Biochemist: The target is a type 1 glutamine amidotransferase-like domain-containing protein from Shewanella.

Target sequence: MQANHKLGQIILLSALDSPNVAIALQQHLRFSTTAPKVGYLASGHDAERQYFKATRGIYQSFGAQMQHYCELTQDYSDQAFDQLLECDAIHLAGGDTFAFLQGIIDRNVAPKLVEYYLQGGCLIGLSAGAMLLTDSIATAPLCGDNNTVGVTDLTALELYPNLYVPHVTEPSALVPVLTQWVNQQHPVIADMTVVLASDNDVIVYSHGQQQIYGQPLFWSATN

Starting minibinder: MKLDWDKYSDEQKEKILKYLEEEYKSRGLDTDDFDDEEILVLPLQMMYMAGLIDVDEDGNVIPK

Predicted complex (target, then binder):
Amino acid sequence: MQANHKLGQIILLSALDSPNVAIALQQHLRFSTTAPKVGYLASGHDAERQYFKATRGIYQSFGAQMQHYCELTQDYSDQAFDQLLECDAIHLAGGDTFAFLQGIIDRNVAPKLVEYYLQGGCLIGLSAGAMLLTDSIATAPLCGDNNTVGVTDLTALELYPNLYVPHVTEPSALVPVLTQWVNQQHPVIADMTVVLASDNDVIVYSHGQQQIYGQPLFWSATN
Amino acid sequence: MKLDWDKYSDEQKEKILKYLEEEYKSRGLDTDDFDDEEILVLPLQMMYMAGLIDVDEDGNVIPK
Repeated sequence: MQANHKLGQIILLSALDSPNVAIALQQHLRFSTTAPKVGYLASGHDAERQYFKATRGIYQSFGAQMQHYCELTQDYSDQAFDQLLECDAIHLAGGDTFAFLQGIIDRNVAPKLVEYYLQGGCLIGLSAGAMLLTDSIATAPLCGDNNTVGVTDLTALELYPNLYVPHVTEPSALVPVLTQWVNQQHPVIADMTVVLASDNDVIVYSHGQQQIYGQPLFWSATN
Repeated sequence: MKLDWDKYSDEQKEKILKYLEEEYKSRGLDTDDFDDEEILVLPLQMMYMAGLIDVDEDGNVIPK
């Protein structure tokens, strides 16, 4: 009767190298174990595992193990992906947001990620990975991504109930762009809040509540 | 605030990195990258910025 009320946790990161990220990860990588495991889901092919190794070092600074890597591109395997689902958290990497979504579609792993969250899993999204945790990656061009792979349905995982823009240095400068863009792009974000996050902003979302580190701007299109 | 890593001598940097390697080993964490200083500086900075450690002027790591 009570077992289904505990949802997982969402952590939205714009970058990995800022004071508020260090504080937030130190506070929120505590799961029910003294040595939590974090899986790594790459947005694309990680040659020589360069980004995986750098990311592993950061999580290990907080006492978390990162031993499992999965990519959605040429070296994908169902076994590697299923190993991520056994971890206490999964890190969704930065990179090309449209290619990342296309990979999720091609491998049909969105249902597995949603179920992981519904069963108490923690999903940590960095930049592109953060946008994938929202309703849509329609905001990705605002941080410089281009849809070169040609994804037509921009619906993402729909786990965090706002849209997200990482790497914002001056949130107020984007407000006119967002207003014009909504008016020109029809219904994608008409009733959605858009979070404009700097590299030092962190959002932790759990059980319908969010804890905020820094000062992201929450913008909404008005009726 | 970030730690001023470049102020330490090579000998002091080696001492700091050896402390980190021993800490990782004691927790069962991966140490394969400990021959690459460039990979390890950001993890060190994260521990410092999170208030998990301090590093004195002589390169001694002080757990907090």

Structural biologist: All structures and outcomes here are computed predictions, untested by experiment.

Biochemist: The first step is Met47Leu in the binder. What happens?

Structural biologist: It is expected to hurt. Met47, in the binder's second helix, rests against target Ser61, and with leucine the binder cannot be placed reliably. The spot may need methionine's longer, unbranched chain.

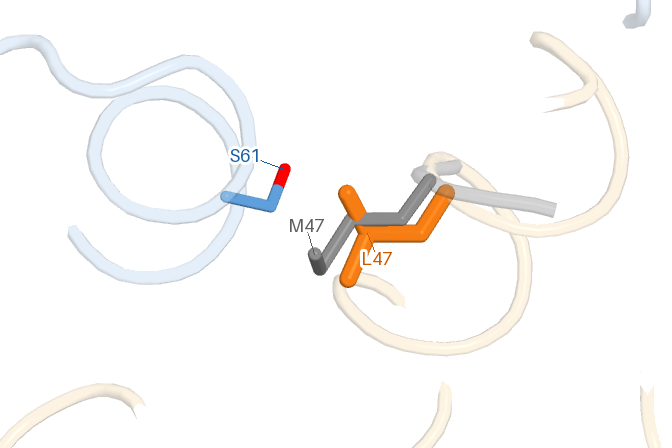
Met47Leu beside target Ser61, with the old side chain gray, the new one orange and target residues blue. Throughout, dashed lines are the polar contacts of just the one model drawn; the discussion ignores those that don't recur across predictions.

Biochemist: What about Leu29Lys?

Structural biologist: This is also expected to hurt. Leu29, in a binder loop, lies against target Gln60, Gly63 and Gln65. Lysine leaves the binding arrangement uncertain, perhaps because a charge suits this patch poorly.

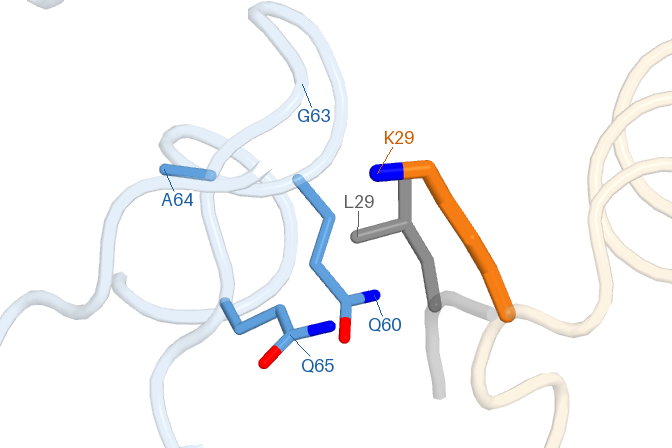
Leu29Lys with target Gln60, Gly63, Ala64 and Gln65.

Biochemist: And Met49Tyr, in the second helix?

Structural biologist: That is expected to help, and it becomes the reference. Tyrosine keeps methionine's contacts with target Ser18 and Pro19, while binder Met46 gains one with target Asp17. Aromatic rings often stack well on proline, which may explain the gain.

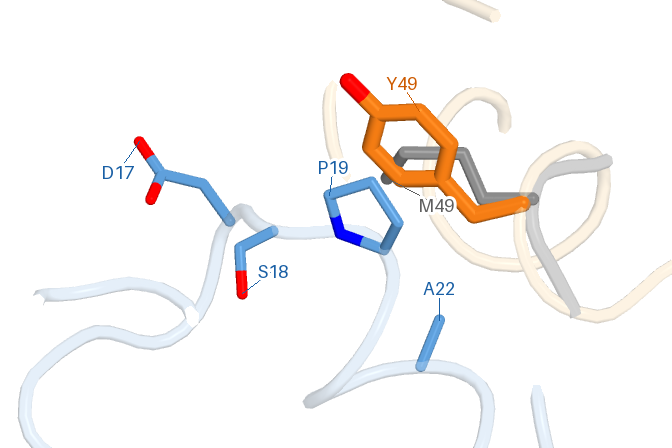
Met49Tyr with target Asp17, Ser18, Pro19 and Ala22.

Biochemist: How does Leu42Ala compare with that reference?

Structural biologist: It should make little difference, so the reference stays. Leu42, in the same helix, touches target Asp17 and Ile58; alanine keeps only Ile58. Binder Leu52 also loses target Phe62. Bulk at 42 seems dispensable.

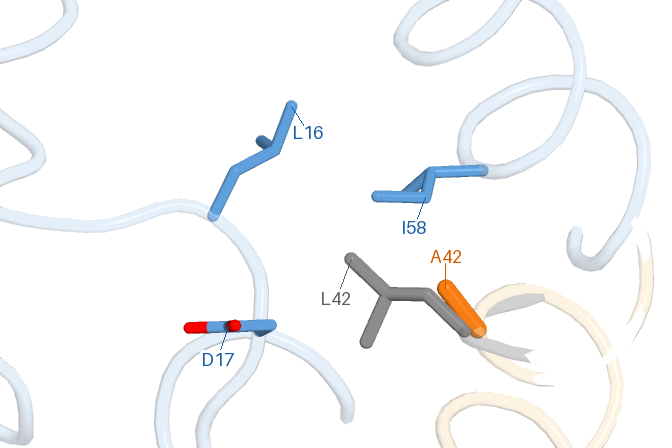
Leu42Ala with target Leu16, Asp17 and Ile58.

Biochemist: And Leu42Met?

Structural biologist: Again no real change is expected, and it is not kept. Methionine reaches both of leucine's partners, though binder Met46 loses target Leu16 and Leu52 again loses Phe62. The position appears tolerant.

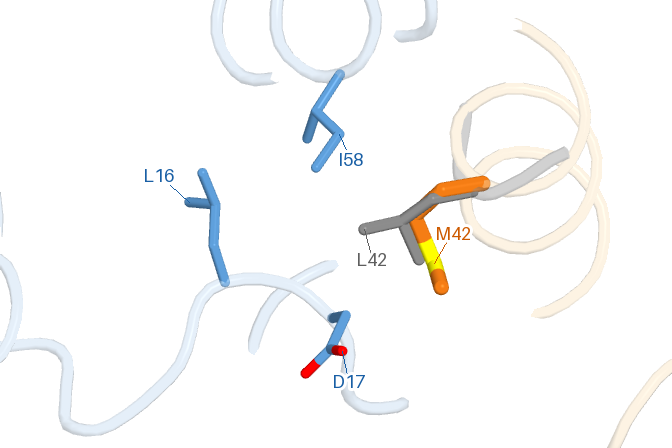
Leu42Met with target Leu16, Asp17 and Ile58.

Biochemist: What does Asp33Gln+Met47Tyr do?

Structural biologist: The pair is expected to hurt badly. Binder loop residue Asp33 touches target Lys53 and forms a salt bridge with Arg56, while Met47 meets Ser61. With both replaced, no dependable complex emerges. Lost charge or added bulk could be responsible; this step cannot separate them.

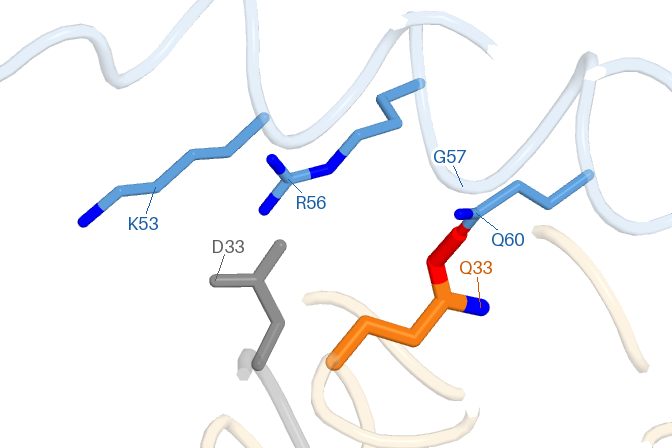
Asp33Gln with target Lys53, Arg56, Gly57 and Gln60.

Biochemist: Next comes Asp30Glu, in the same loop.

Structural biologist: It is expected to be neutral, leaving the reference in place. Glutamate loses aspartate's salt bridge to target Arg56 but still touches that residue and keeps the backbone hydrogen bond to target Gln60. The Leu52 contact with Phe62 goes too. This salt bridge looks optional.

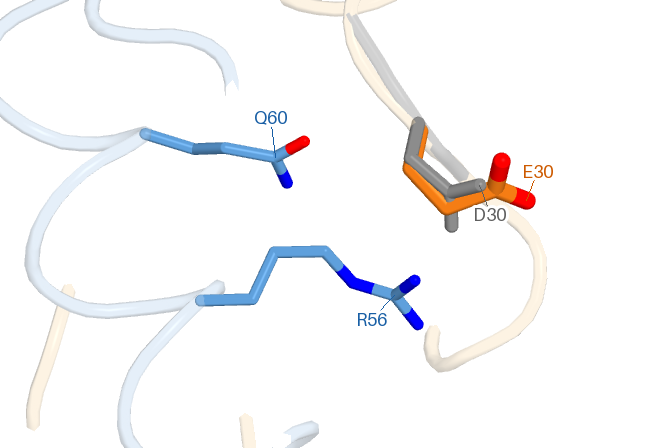
Asp30Glu with target Arg56 and Gln60.

Biochemist: And Asp30Phe+Ile39Asn?

Structural biologist: The expected result is about level, so neither is kept. Phenylalanine gives up the salt bridge but lies against target Arg56, Gln60 and Gln67, with the backbone hydrogen bond intact. Ile39, in the binder's second helix, only grazes target Lys53 and Ala54, and asparagine makes no lasting contact. Leu52 again leaves Phe62. Gains and losses may cancel.

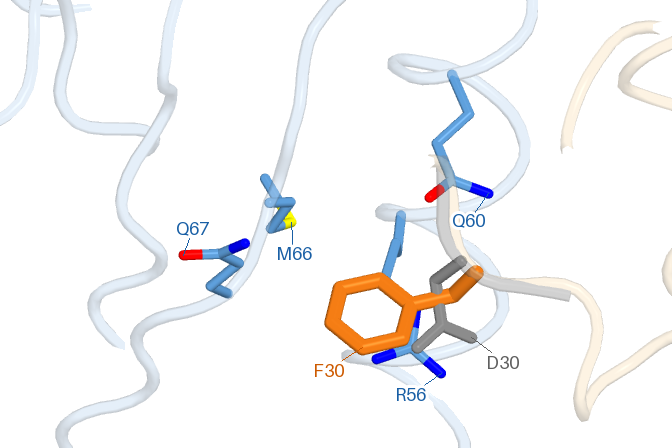
Asp30Phe with target Arg56, Gln60, Met66 and Gln67.

Biochemist: What about Pro43Gln+Tyr49Met?

Structural biologist: Together they are expected to hurt. In the second helix, glutamine keeps proline's contact with target Gly57 and adds a hydrogen bond to its backbone, while Met49 still meets Ser18 and Pro19. However, binder Tyr24 loses its hydrogen bond to Gly57, Leu42 loses Asp17, and Leu52 loses Phe62. Undoing the helpful tyrosine could explain the decline, so glutamine's own effect is unclear.

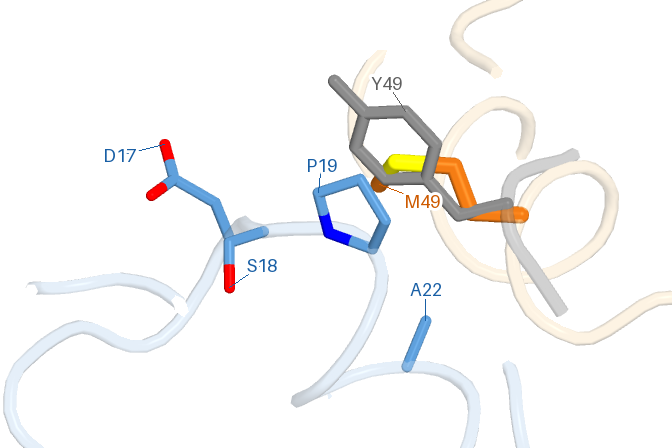
Tyr49Met with target Asp17, Ser18, Pro19 and Ala22.

Biochemist: How does Leu42Ala+Leu52Ser fare?

Structural biologist: It is expected to help, and both substitutions join the reference. Ala42 again keeps Ile58 and drops Asp17. In a binder loop, Ser52 trades leucine's contacts with target Gln26 and Phe62 for a hydrogen bond to Gln26. Since Leu42Ala alone was neutral, the gain probably comes from serine or the combination. A hydroxyl is a natural partner for glutamine's amide.

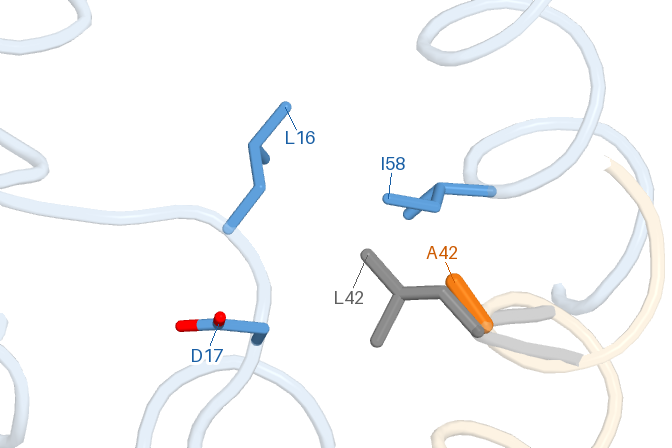
Leu42Ala with target Leu16, Asp17 and Ile58.

Biochemist: Back in the earlier loop, what does Leu29Gln do?

Structural biologist: We expect it to hurt. Leucine now lies against target Gln60 and Gly63. Glutamine keeps Gly63 and hydrogen-bonds to the backbone of Gln60 and Ala64, and binder Arg27 also bonds to the Gln60 backbone. These bonds may not repay the cost of stripping water from polar groups.

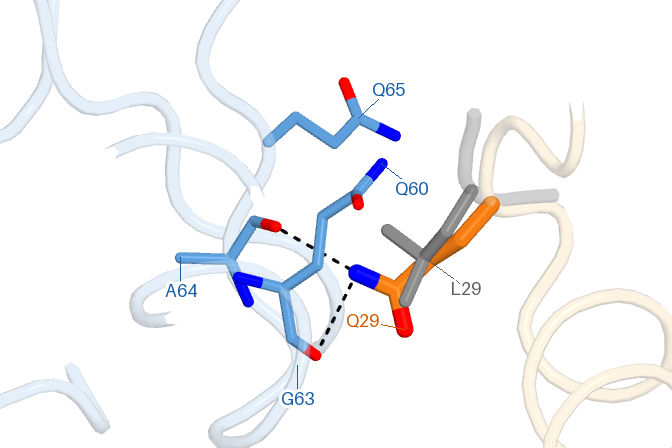
Leu29Gln with target Gln60, Gly63, Ala64 and Gln65.

Biochemist: And Leu29Ile?

Structural biologist: That too is expected to hurt. Isoleucine touches the same Gln60 and Gly63, so the contacts don't explain it. Branching close to the backbone might suit the loop less well.

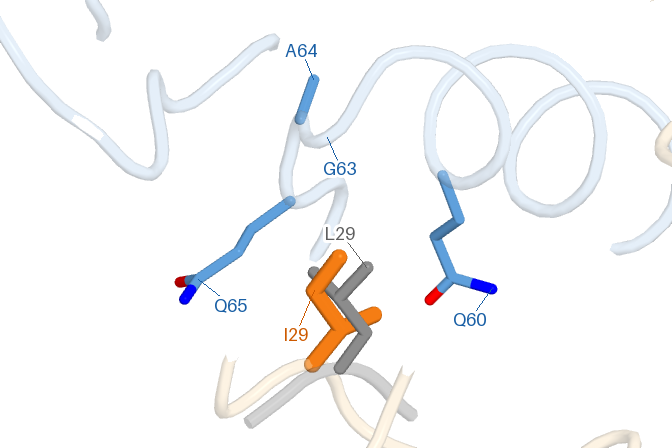
Leu29Ile with target Gln60, Gly63, Ala64 and Gln65.

Biochemist: What happens with Asp33Trp?

Structural biologist: It is expected to hurt a great deal. The salt bridge to target Arg56 disappears, and tryptophan settles against Gly57. Binder Asp32 picks up a bridge to Arg56, evidently without making up the loss. Position 33 seems to favor a small acidic residue.

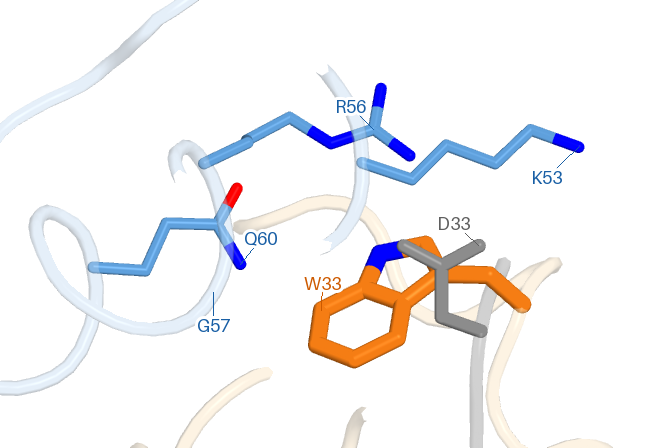
Asp33Trp with target Lys53, Arg56, Gly57 and Gln60.

Biochemist: And Leu29Phe?

Structural biologist: Little change is expected, so leucine stays. The ring extends the contact from Gln60 and Gly63 to target Ala64 and Gln65. Binder Asp30 gains contact with Arg56, and Asp33 with Lys53, but Asp30 loses its backbone hydrogen bond to Gln60, possibly offsetting the gains.

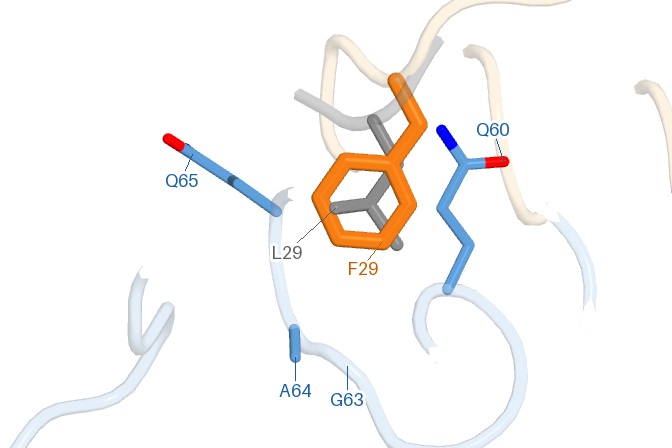
Leu29Phe with target Gln60, Gly63, Ala64 and Gln65.

Biochemist: What about Pro43Ala?

Structural biologist: This is expected to help, and it enters the reference. Proline sits against target Gly57, whereas alanine just brushes Gly57 and Ser61. Binder Ile39 gains contact with target Ala54, while Ala42 loses Ile58 and Tyr24 loses its bond to Gly57. The contacts offer no clear explanation, but alanine generally suits a helix better than proline does.

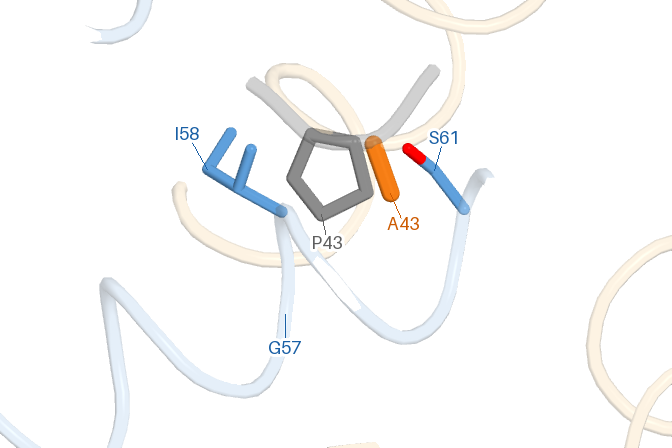
Pro43Ala with target Gly57, Ile58 and Ser61.

Biochemist: And Tyr49Val?

Structural biologist: It is expected to hurt severely. Tyrosine covers target Ser18 and Pro19, and with valine the binder has no well-defined placement. Valine is probably too short to cover them, and it favors helices less than methionine or tyrosine.

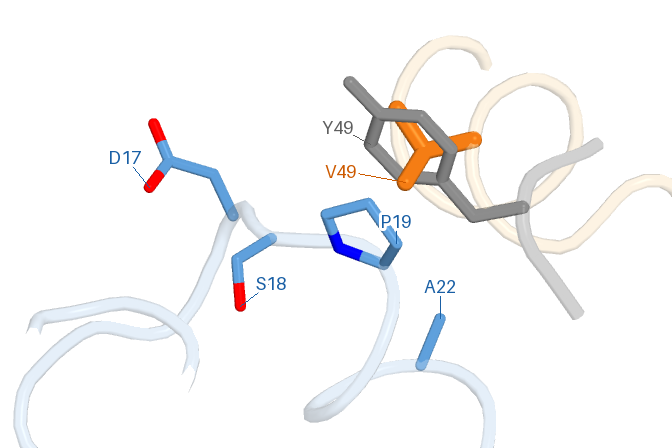
Tyr49Val with target Asp17, Ser18, Pro19 and Ala22.

Biochemist: Which design comes out best overall?

Structural biologist: The one carrying Leu42Ala+Pro43Ala+Met49Tyr+Leu52Ser. It is predicted to be far better than the start, with a confidently modelled interface.

Final sequence: MKLDWDKYSDEQKEKILKYLEEEYKSRGLDTDDFDDEEILVAALQMMYYAGSIDVDEDGNVIPK

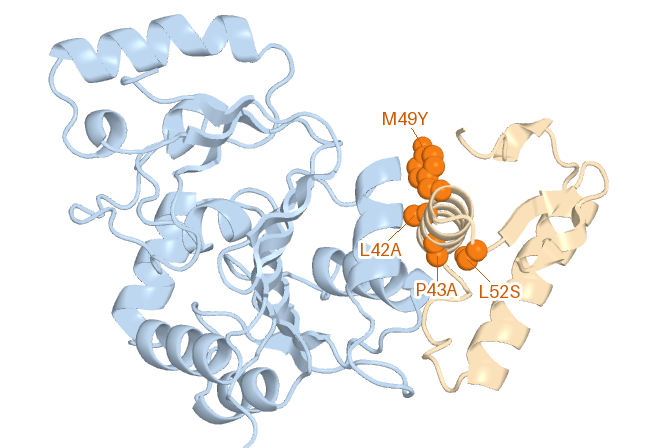
The final complex, with the target pale blue, the binder pale orange and side chains that differ from the start as orange spheres.

Biochemist: So what does this target want from a binder?

Structural biologist: The predictions favor a largely nonpolar helix face beside an acidic loop. Binder Met46 lies against target Leu16, Asp17, Val21, Ala22, Ile58 and Phe62, Ala50 meets Ala22 and Gln26, and Tyr24 touches Gln60 and hydrogen-bonds to the Ser61 backbone. Those binder positions were never varied, so their preferences are unknown.

Among the varied positions, the predictions favor a large aromatic residue at 49 over target Pro19, methionine at 47 against Ser61, and aspartate at 33 facing Lys53 and Arg56. Position 29 suits leucine or phenylalanine near Gly63. Alanine is favored at 43, as is serine at 52 alongside Ala42, although the serine's hydrogen bond is not a clear feature of the final model. Positions 30 and 42 appear forgiving.

They argue against lysine, glutamine or isoleucine at 29, tryptophan at 33, leucine at 47 and valine at 49. Extra contacts or hydrogen bonds alone do not ensure stronger predicted binding.